Client: The target is the chromosome partition protein Smc from Candidatus Dojkabacteria.

Target sequence: MAGAPQIGQLKSEISSAEKQKGAVSNQRSELQKGISQMQDAISSIGSNITRLRSQLSGQIPPEARKQITDQLSKLNNQRKTLQLRLAKAREQLGQTSEAIKGISAGIAARKSALTRLTGQLTRMPMYNREMGTKKG

Starting nanobody, numbered sequentially: QVQLQESGGGLVQPGGSLRLSCAASGLTHPRMFPSWYRQAPGKERELVATTIGAGLVTQYADSVKGRFTISRDNAKNTVSLQMNSLKPEDTAVYYCNLLRYSRSGVEDYWGQGTQVTVSS

Structure prediction before any mutation:
């Protein structure tokens, strides 16, 4: 039969899980911001690649052509790097979403157990309401 | 104007630790992506670690995951790389990098590099 010590333990576990959920939720928010920033950077790189390629279709001096092709190579490498970071960030986002789901389920289960235990205590003949109540 | 200066490299034995630091003016700019790269002799420069957003979330190359930790201190404009359980294959020049983007393009800022040598 559970009593006041197990109620205290459940409350402590809920509080700890709420803190963990908050921390993972902050990570999720940071990931969402970073994903948006990387998407913006990839889009900007794409626009610059298109502009530079259109300049190659015209008549230009050989040194200007070399500058443009060098810049295109640099931009393509930067885009590839950001695309890999973005893919990883999306994977991390999924992982944080699954973690939040699991933590929330655990909190709900513990809250249900807490409700059952306090109900059991209020029905006991020897139960002192002071043991089972919190003054607000 | 962004300026980067790495420090903390050196010679260590396998299993040892080093902490690299990068003084990076402009680190707090919201369109900046700070990272550490490394380049071993005869190899291409590779991404080692990066931060996302305000630095709360990090990404690592698989070869260093669990051993290296990137951190940033926006108040001090520093990005650090704690390297633990070092292996000979970690021997490389390590570079601090800031990638900045705008409507006019994407800019890279690189430090001069700091040598890390892991040898018995």
């Amino acid at each position: 039969m559970a009593g006041a010590p197990q109620i205290g333990q459940l409350k402590s576990e809920i509080s700890s899980a709420e803190k963990q959920k908050g921390a993972v939720s902050n990570q999720r928010s940071e990931l969402q911001k970073g994903i948006s920033q990387m998407q913006d950077a990839i889009s900007s790189i794409g626009s610059n690649i298109t502009r530079l390629r259109s300049q190659l279709s015209g008549q230009i001096p050989p040194e200007a052509r070399k500058q443009i092709t060098d810049q295109l190579s640099k931009l393509n490498n930067q885009r590839k790097t950001l695309q890999l970071r973005l893919a990883k960030a999306r994977e991390q986002l999924g992982q944080t979403s699954e973690a939040i789901k699991g933590i929330s389920a655990g909190i709900a289960a513990r809250k249900s157990a807490l409700t059952r235990l306090t109900g059991q205590l209020t029905r006991m003949p020897m139960y002192n309401r002071e043991m089972g109540t919190k003054k607000g | 104007q962004v300026q980067l200066q790495e420090s903390g490299g050196g010679l260590v034995q396998p299993g040892g630790s080093l902490r690299l630091s990068c003084a990076a003016s402009g680190l707090t700019h919201p369109r900046m992506f700070p990272s550490w790269y490394r380049q071993a002799p005869g190899k291409e420069r590779e991404l080692v670690a990066t931060t996302i957003g305000a630095g709360l979330v990090t990404q690592y190359a698989d070869s260093v995951k669990g051993r290296f930790t990137i951190s940033r201190d926006n108040a001090k404009n520093t990005v650090s790389l704690q390297m633990n359980s070092l292996k000979p294959e970690d021997t490389a020049v390590y570079y601090c990098n800031l990638l900045r983007y705008s409507r006019s393009g994407v800019e890279d800022y690189w430090g001069q590099g700091t040598q890390v040598t892991v040898s018995s």

Consultant: All structures here are computer models, and every effect on binding is predicted from them rather than measured.

Client: The first trial is F33L+G53A+D108E. What happens?

Consultant: It is predicted to be severely damaging. Originally, F33 in CDR1 rests against target Q37 and M38, G53 in CDR2 grazes the surface, and D108 in CDR3 hydrogen-bonds to target Q78. The variant has no reliable placement, so no single change can be blamed.

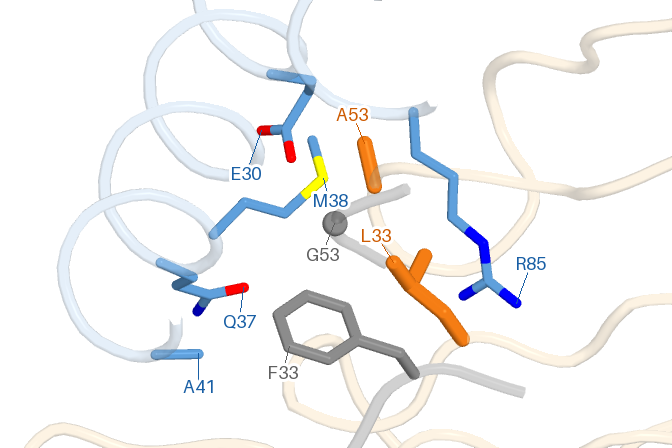
F33L and G53A near target E30, Q37 and M38, with old side chains gray, new ones orange and target residues blue. Dashes in these pictures mark polar contacts in a single prediction; the description keeps to bonds found in a majority of the models.

Client: What about T50Q+Q59D+R103Y?

Consultant: Severe damage is predicted, with no dependable binding arrangement. In the starting CDR2, T50 lies against target R85, while Q59 hydrogen-bonds to that residue's backbone and to target Q92. A shorter aspartate might not span those partners, though the changes aren't separated.

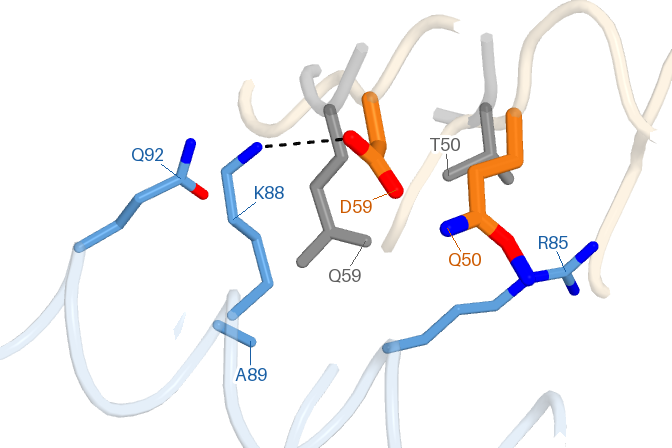
Q59D and T50Q with target R85, K88 and Q92.

Client: And S102Y+D108H?

Consultant: This CDR3 pair is predicted to be very damaging. S102 normally bonds through its backbone to target S44, and D108 sits by target K74 and Q78. Added bulk or the lost negative charge could matter, but the model is too uncertain to say.

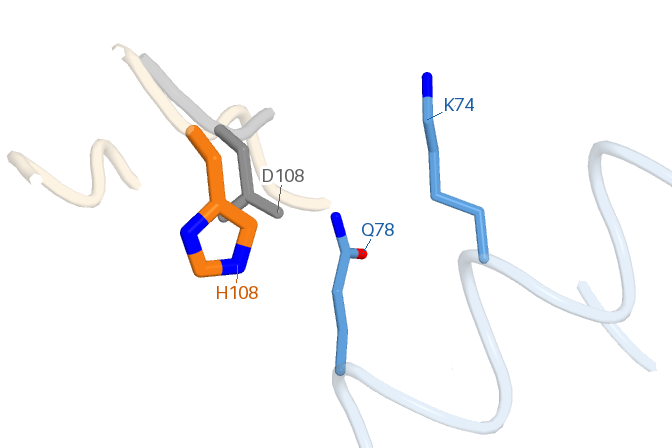
D108H beside target K74 and Q78.

Client: How does G53A+Y101L+D108E fare?

Consultant: The prediction is heavily damaging, with no trustworthy complex. It removes the CDR3 ring that covers target Q37, D40 and A41. G53A and D108E also appear in the first trial, but neither is isolated.

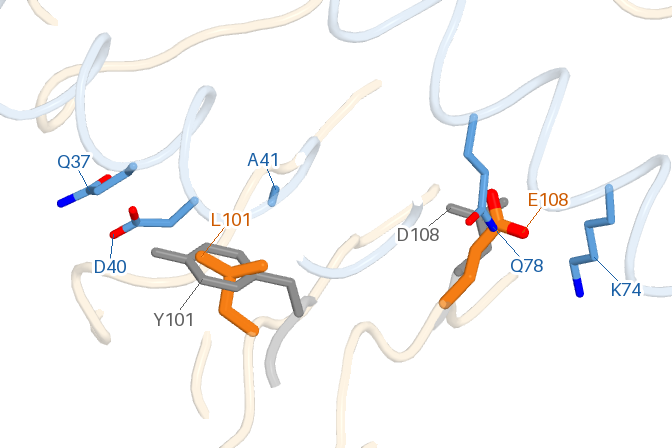
Y101L and D108E with target Q37, D40, A41, K74 and Q78.

Client: What does T58A do alone?

Consultant: It is predicted to be advantageous and enters the working design. This CDR2 position hydrogen-bonds to target Q92 through its backbone, which alanine does equally, so the threonine side chain seems dispensable. Binder I52 loses contact with target G34; the contacts don't explain the gain.

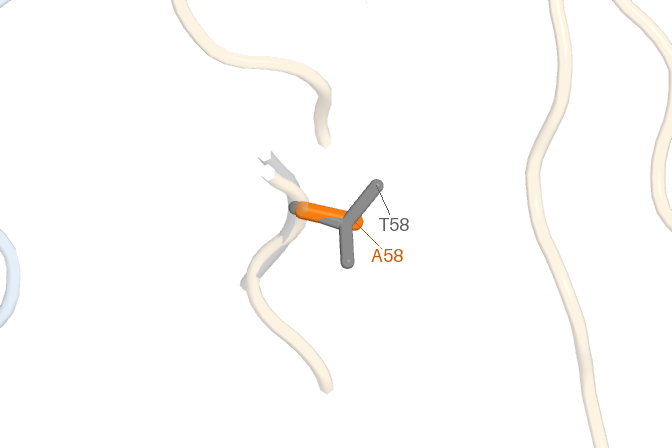
T58A, with no target residue close enough to draw.

Client: Next is L99M+S104R, in CDR3.

Consultant: That is predicted to be tolerated, with no real difference, so the working design stands. Methionine, hydrophobic like leucine, still lies against target L82, and R104 only skims target S44 and N48. Binder V106 gains a backbone bond to target Q78, while Y101 loses some contacts.

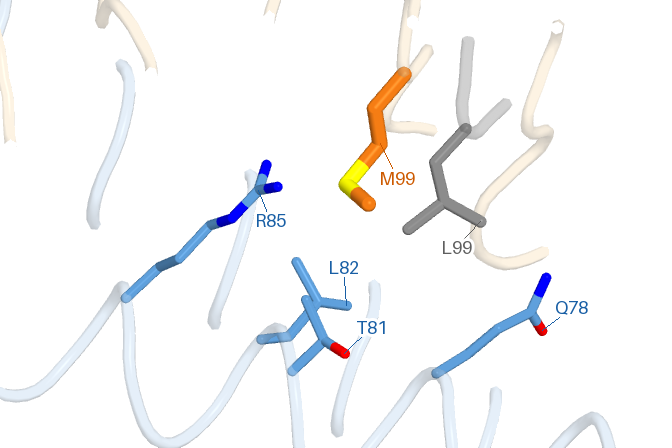
L99M among target Q78, T81, L82 and R85.

Client: What comes of I52R+Y101L?

Consultant: It is predicted to be badly damaging, and no convincing fit emerges. I52 in CDR2 has been resting on target L31, and Y101 bonding to the target's Q37 backbone. Burying a charge against leucine is a plausible cost, though Y101L may contribute.

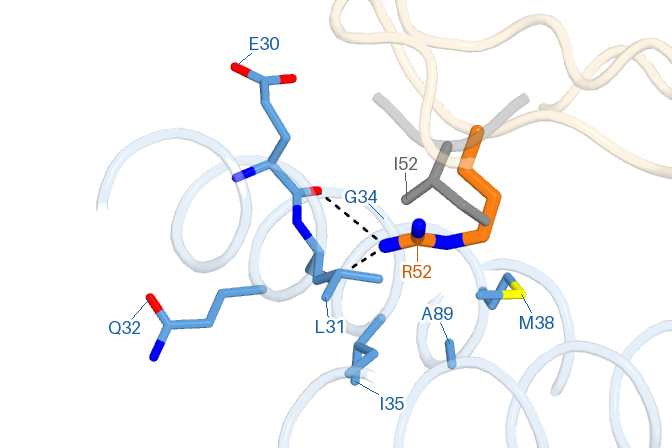
I52R near target L31, G34 and M38.

Client: And F33I+A58G+Y101R?

Consultant: A strongly damaging result is predicted. R101 forms a salt bridge with target D40, and G58 keeps the backbone bond to target Q92. However, I33 hardly reaches the target, where phenylalanine covered Q37, M38 and A41, and binder S102 loses its bond to target S44. The new charge pair apparently cannot offset the losses.

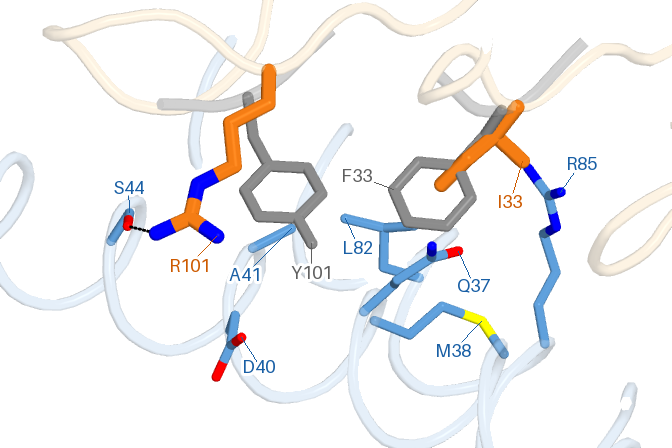
Y101R and F33I with target Q37, M38, D40 and A41.

Client: What about V57L+S102T+R103I?

Consultant: These changes are predicted to be very damaging, leaving the placement unresolved. V57 in CDR2 fits against target Q27 and L31, where leucine may be too long. Branched side chains at 102 and 103 might also strain CDR3 near target S44.

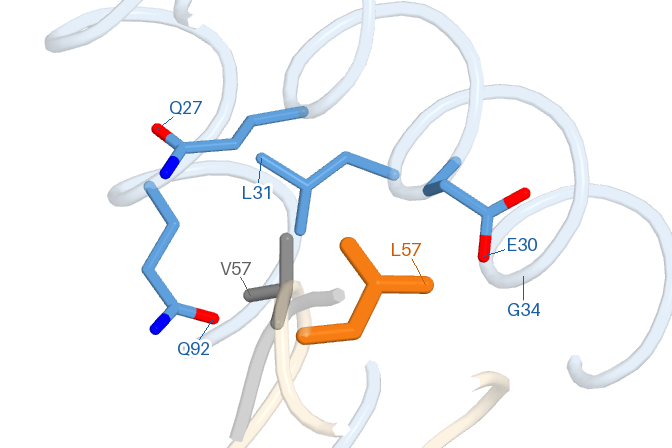
V57L laid onto the earlier design's pose, near target Q27 and L31.

Client: How about G53Y+L99V+G105S?

Consultant: Severe damage is predicted, without a credible complex. Both glycines lie at the interface's edge, near target E30 and S44 respectively, and may supply flexibility or clearance. Valine might also fall short of target L82, which L99 reaches.

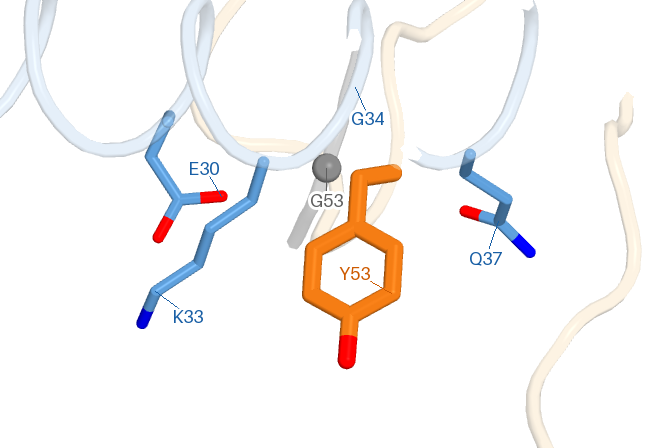
G53Y near target E30, K33, G34 and Q37.

Client: Then P30S+A54S+Y101T?

Consultant: The set is predicted to be tolerated, about level with the working design, and isn't kept. S30 in CDR1 makes a backbone bond to target Q37, and S54 in CDR2 adds a side-chain bond to target E30. T101 retains only target A41, and binder D108 loses its bond to target Q78. Gains and losses may cancel.

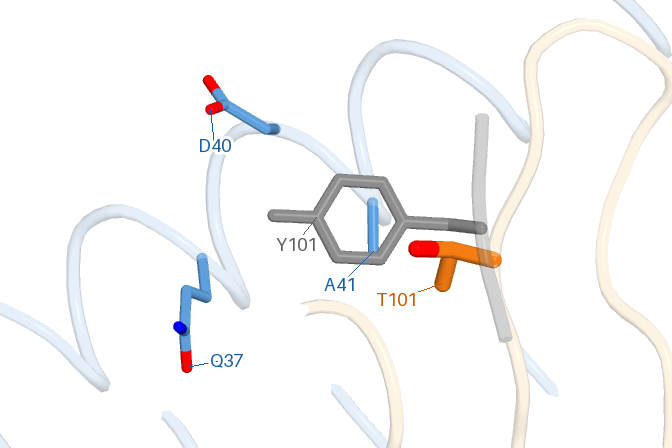
Y101T beside target Q37, D40 and A41.

Client: What does P30N+L99M+D108E give?

Consultant: The combination is predicted to be advantageous and joins the working design. N30 has no lasting target contact, where proline had little. M99 stays against target L82, and the longer E108 keeps the bond to target Q78 but not aspartate's salt bridge with target K74. These contacts don't account for the improvement, though D108E evidently isn't always harmful.

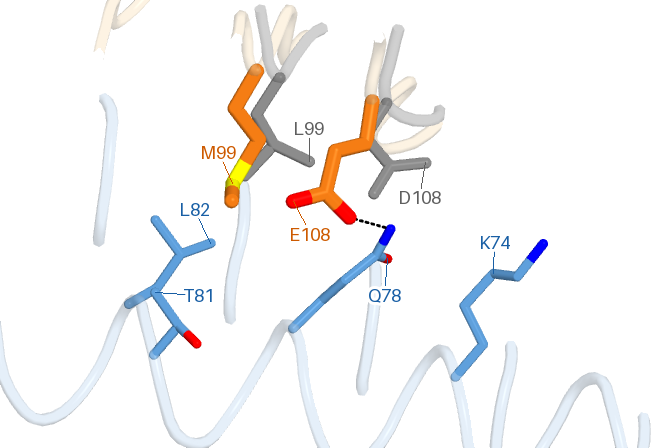
L99M and D108E with target K74, Q78 and L82.

Client: And G53H+A58M+Q59Y?

Consultant: That is predicted to be severely damaging, with no reliable fit. All enlarge CDR2, and tyrosine replaces the glutamine bonding to target R85 and Q92, so crowding is possible. Every G53 replacement so far accompanies a large loss, although always alongside other changes.

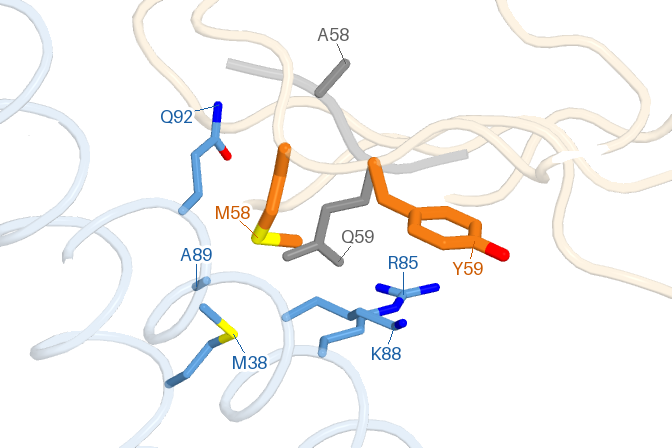
Q59Y and A58M near target R85, K88 and Q92.

Client: What happens with F33A+Q59V?

Consultant: The predicted effect is very damaging. A33 loses the ring's contact with target Q37 and M38. V59 still touches target K88, but its hydrocarbon side chain cannot hydrogen-bond, and the bonds to target R85 and Q92 vanish. Binder A54 and A58 also lose backbone bonds, suggesting that CDR2 loosens.

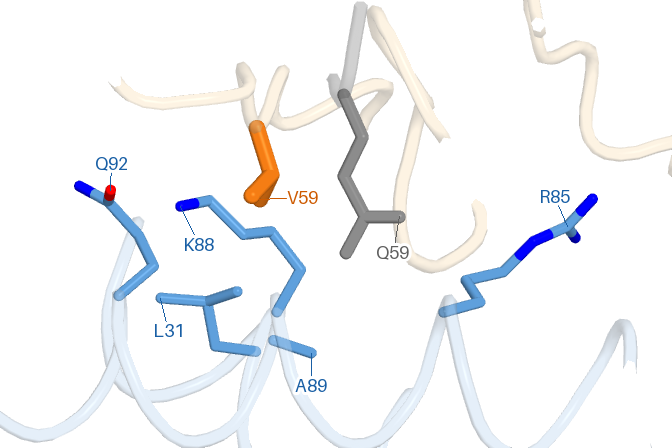
Q59V with target R85, K88 and Q92.

Client: What about L56R alone?

Consultant: It is predicted to be tolerated, making no appreciable difference, and isn't adopted. Leucine in CDR2 lies against target N26 and E30. Arginine gains a salt bridge and backbone bond to E30, but leaves N26, and binder A54 loses its own bond to E30. It looks like an even trade.

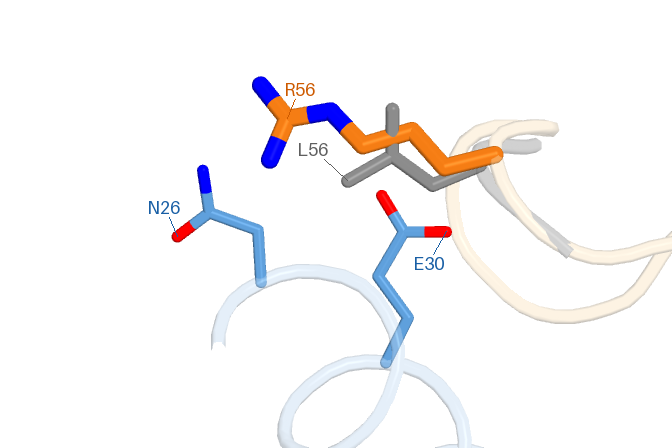
L56R beside target N26 and E30.

Client: And Y101L+S104R?

Consultant: This pair is predicted to be advantageous and is carried forward. L101 sits against target D40 and A41, where tyrosine touched Q37 and A41, and binder F33 now reaches A41 too. R104 makes a backbone bond to target N48, which serine only grazed, while binder G105 loses one to target S44. CDR3 may settle better, but neither change earns sole credit. Y101L's earlier losses may reflect its companions or background.

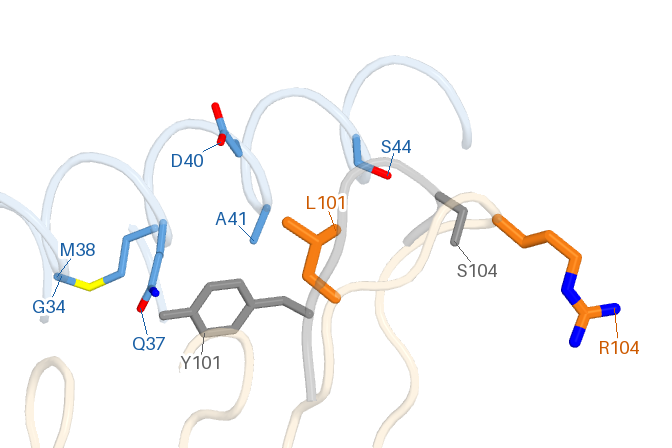
Y101L and S104R with target Q37, D40, A41 and S44.

Client: How does T50P+R104K do?

Consultant: It is predicted to be damaging and is set aside. Proline still touches target R85 but lacks threonine's hydroxyl, and binder T50, S35 and Y37 all lose their bonds to that arginine. K104's backbone bonds to target S44 instead of N48. New bonds from binder T51 and Q59 to R85 apparently don't compensate.

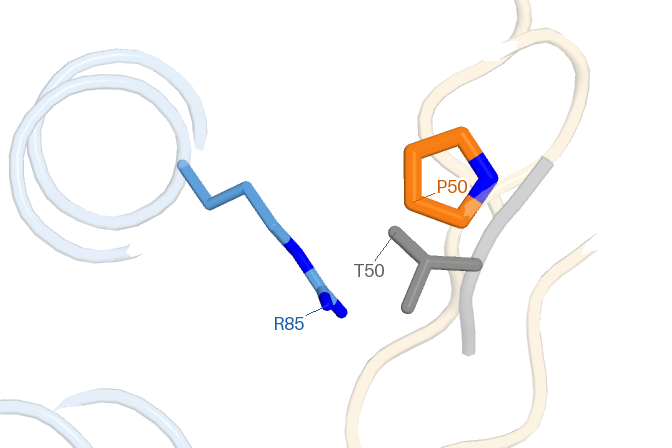
T50P beside target R85.

Client: Which design is best overall, and what does this target want?

Consultant: The best carries P30N+T58A+L99M+Y101L+S104R+D108E and is predicted to bind far better than the start, with a confidently modelled interface.

Its sequence: QVQLQESGGGLVQPGGSLRLSCAASGLTHNRMFPSWYRQAPGKERELVATTIGAGLVAQYADSVKGRFTISRDNAKNTVSLQMNSLKPEDTAVYYCNLMRLSRRGVEEYWGQGTQVTVSS

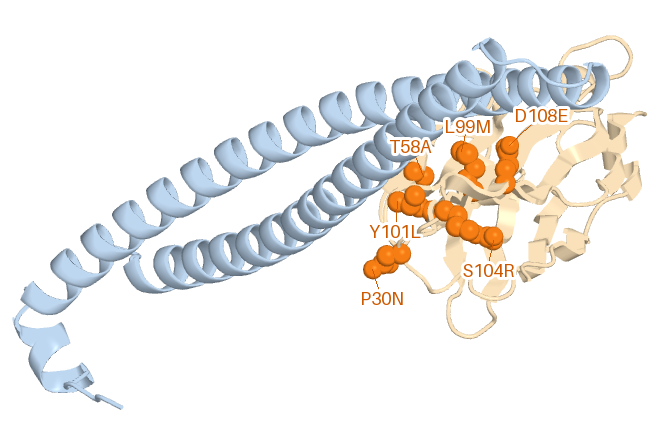
The whole final complex, target pale blue and binder pale orange, with side chains that differ from the start as orange spheres.

On this helical surface, the predictions favor hydroxyl groups around target R85, supplied by binder S35, Y37 and T50, with glutamine at 59 linking the R85 backbone to target Q92. They favor aromatic F33 over target Q37, M38 and A41, and hydrophobic I52 and V57 against target L31. CDR2's backbone bonds to target E30 and Q92, and alanine suffices at binder 58.

In CDR3, the favored combination puts methionine at 99 against target L82, leucine at 101 and valine at 106 against target A41, arginine at 104 near target N48, and glutamate at 108 bonding to target Q78.

The predictions argue against shrinking F33, replacing T50 or Q59, putting charge at 52, or enlarging G53, although each warning comes from combined changes. They also give no reason to chase salt bridges: neither the one added to target D40 nor the one to target E30 comes with a predicted gain.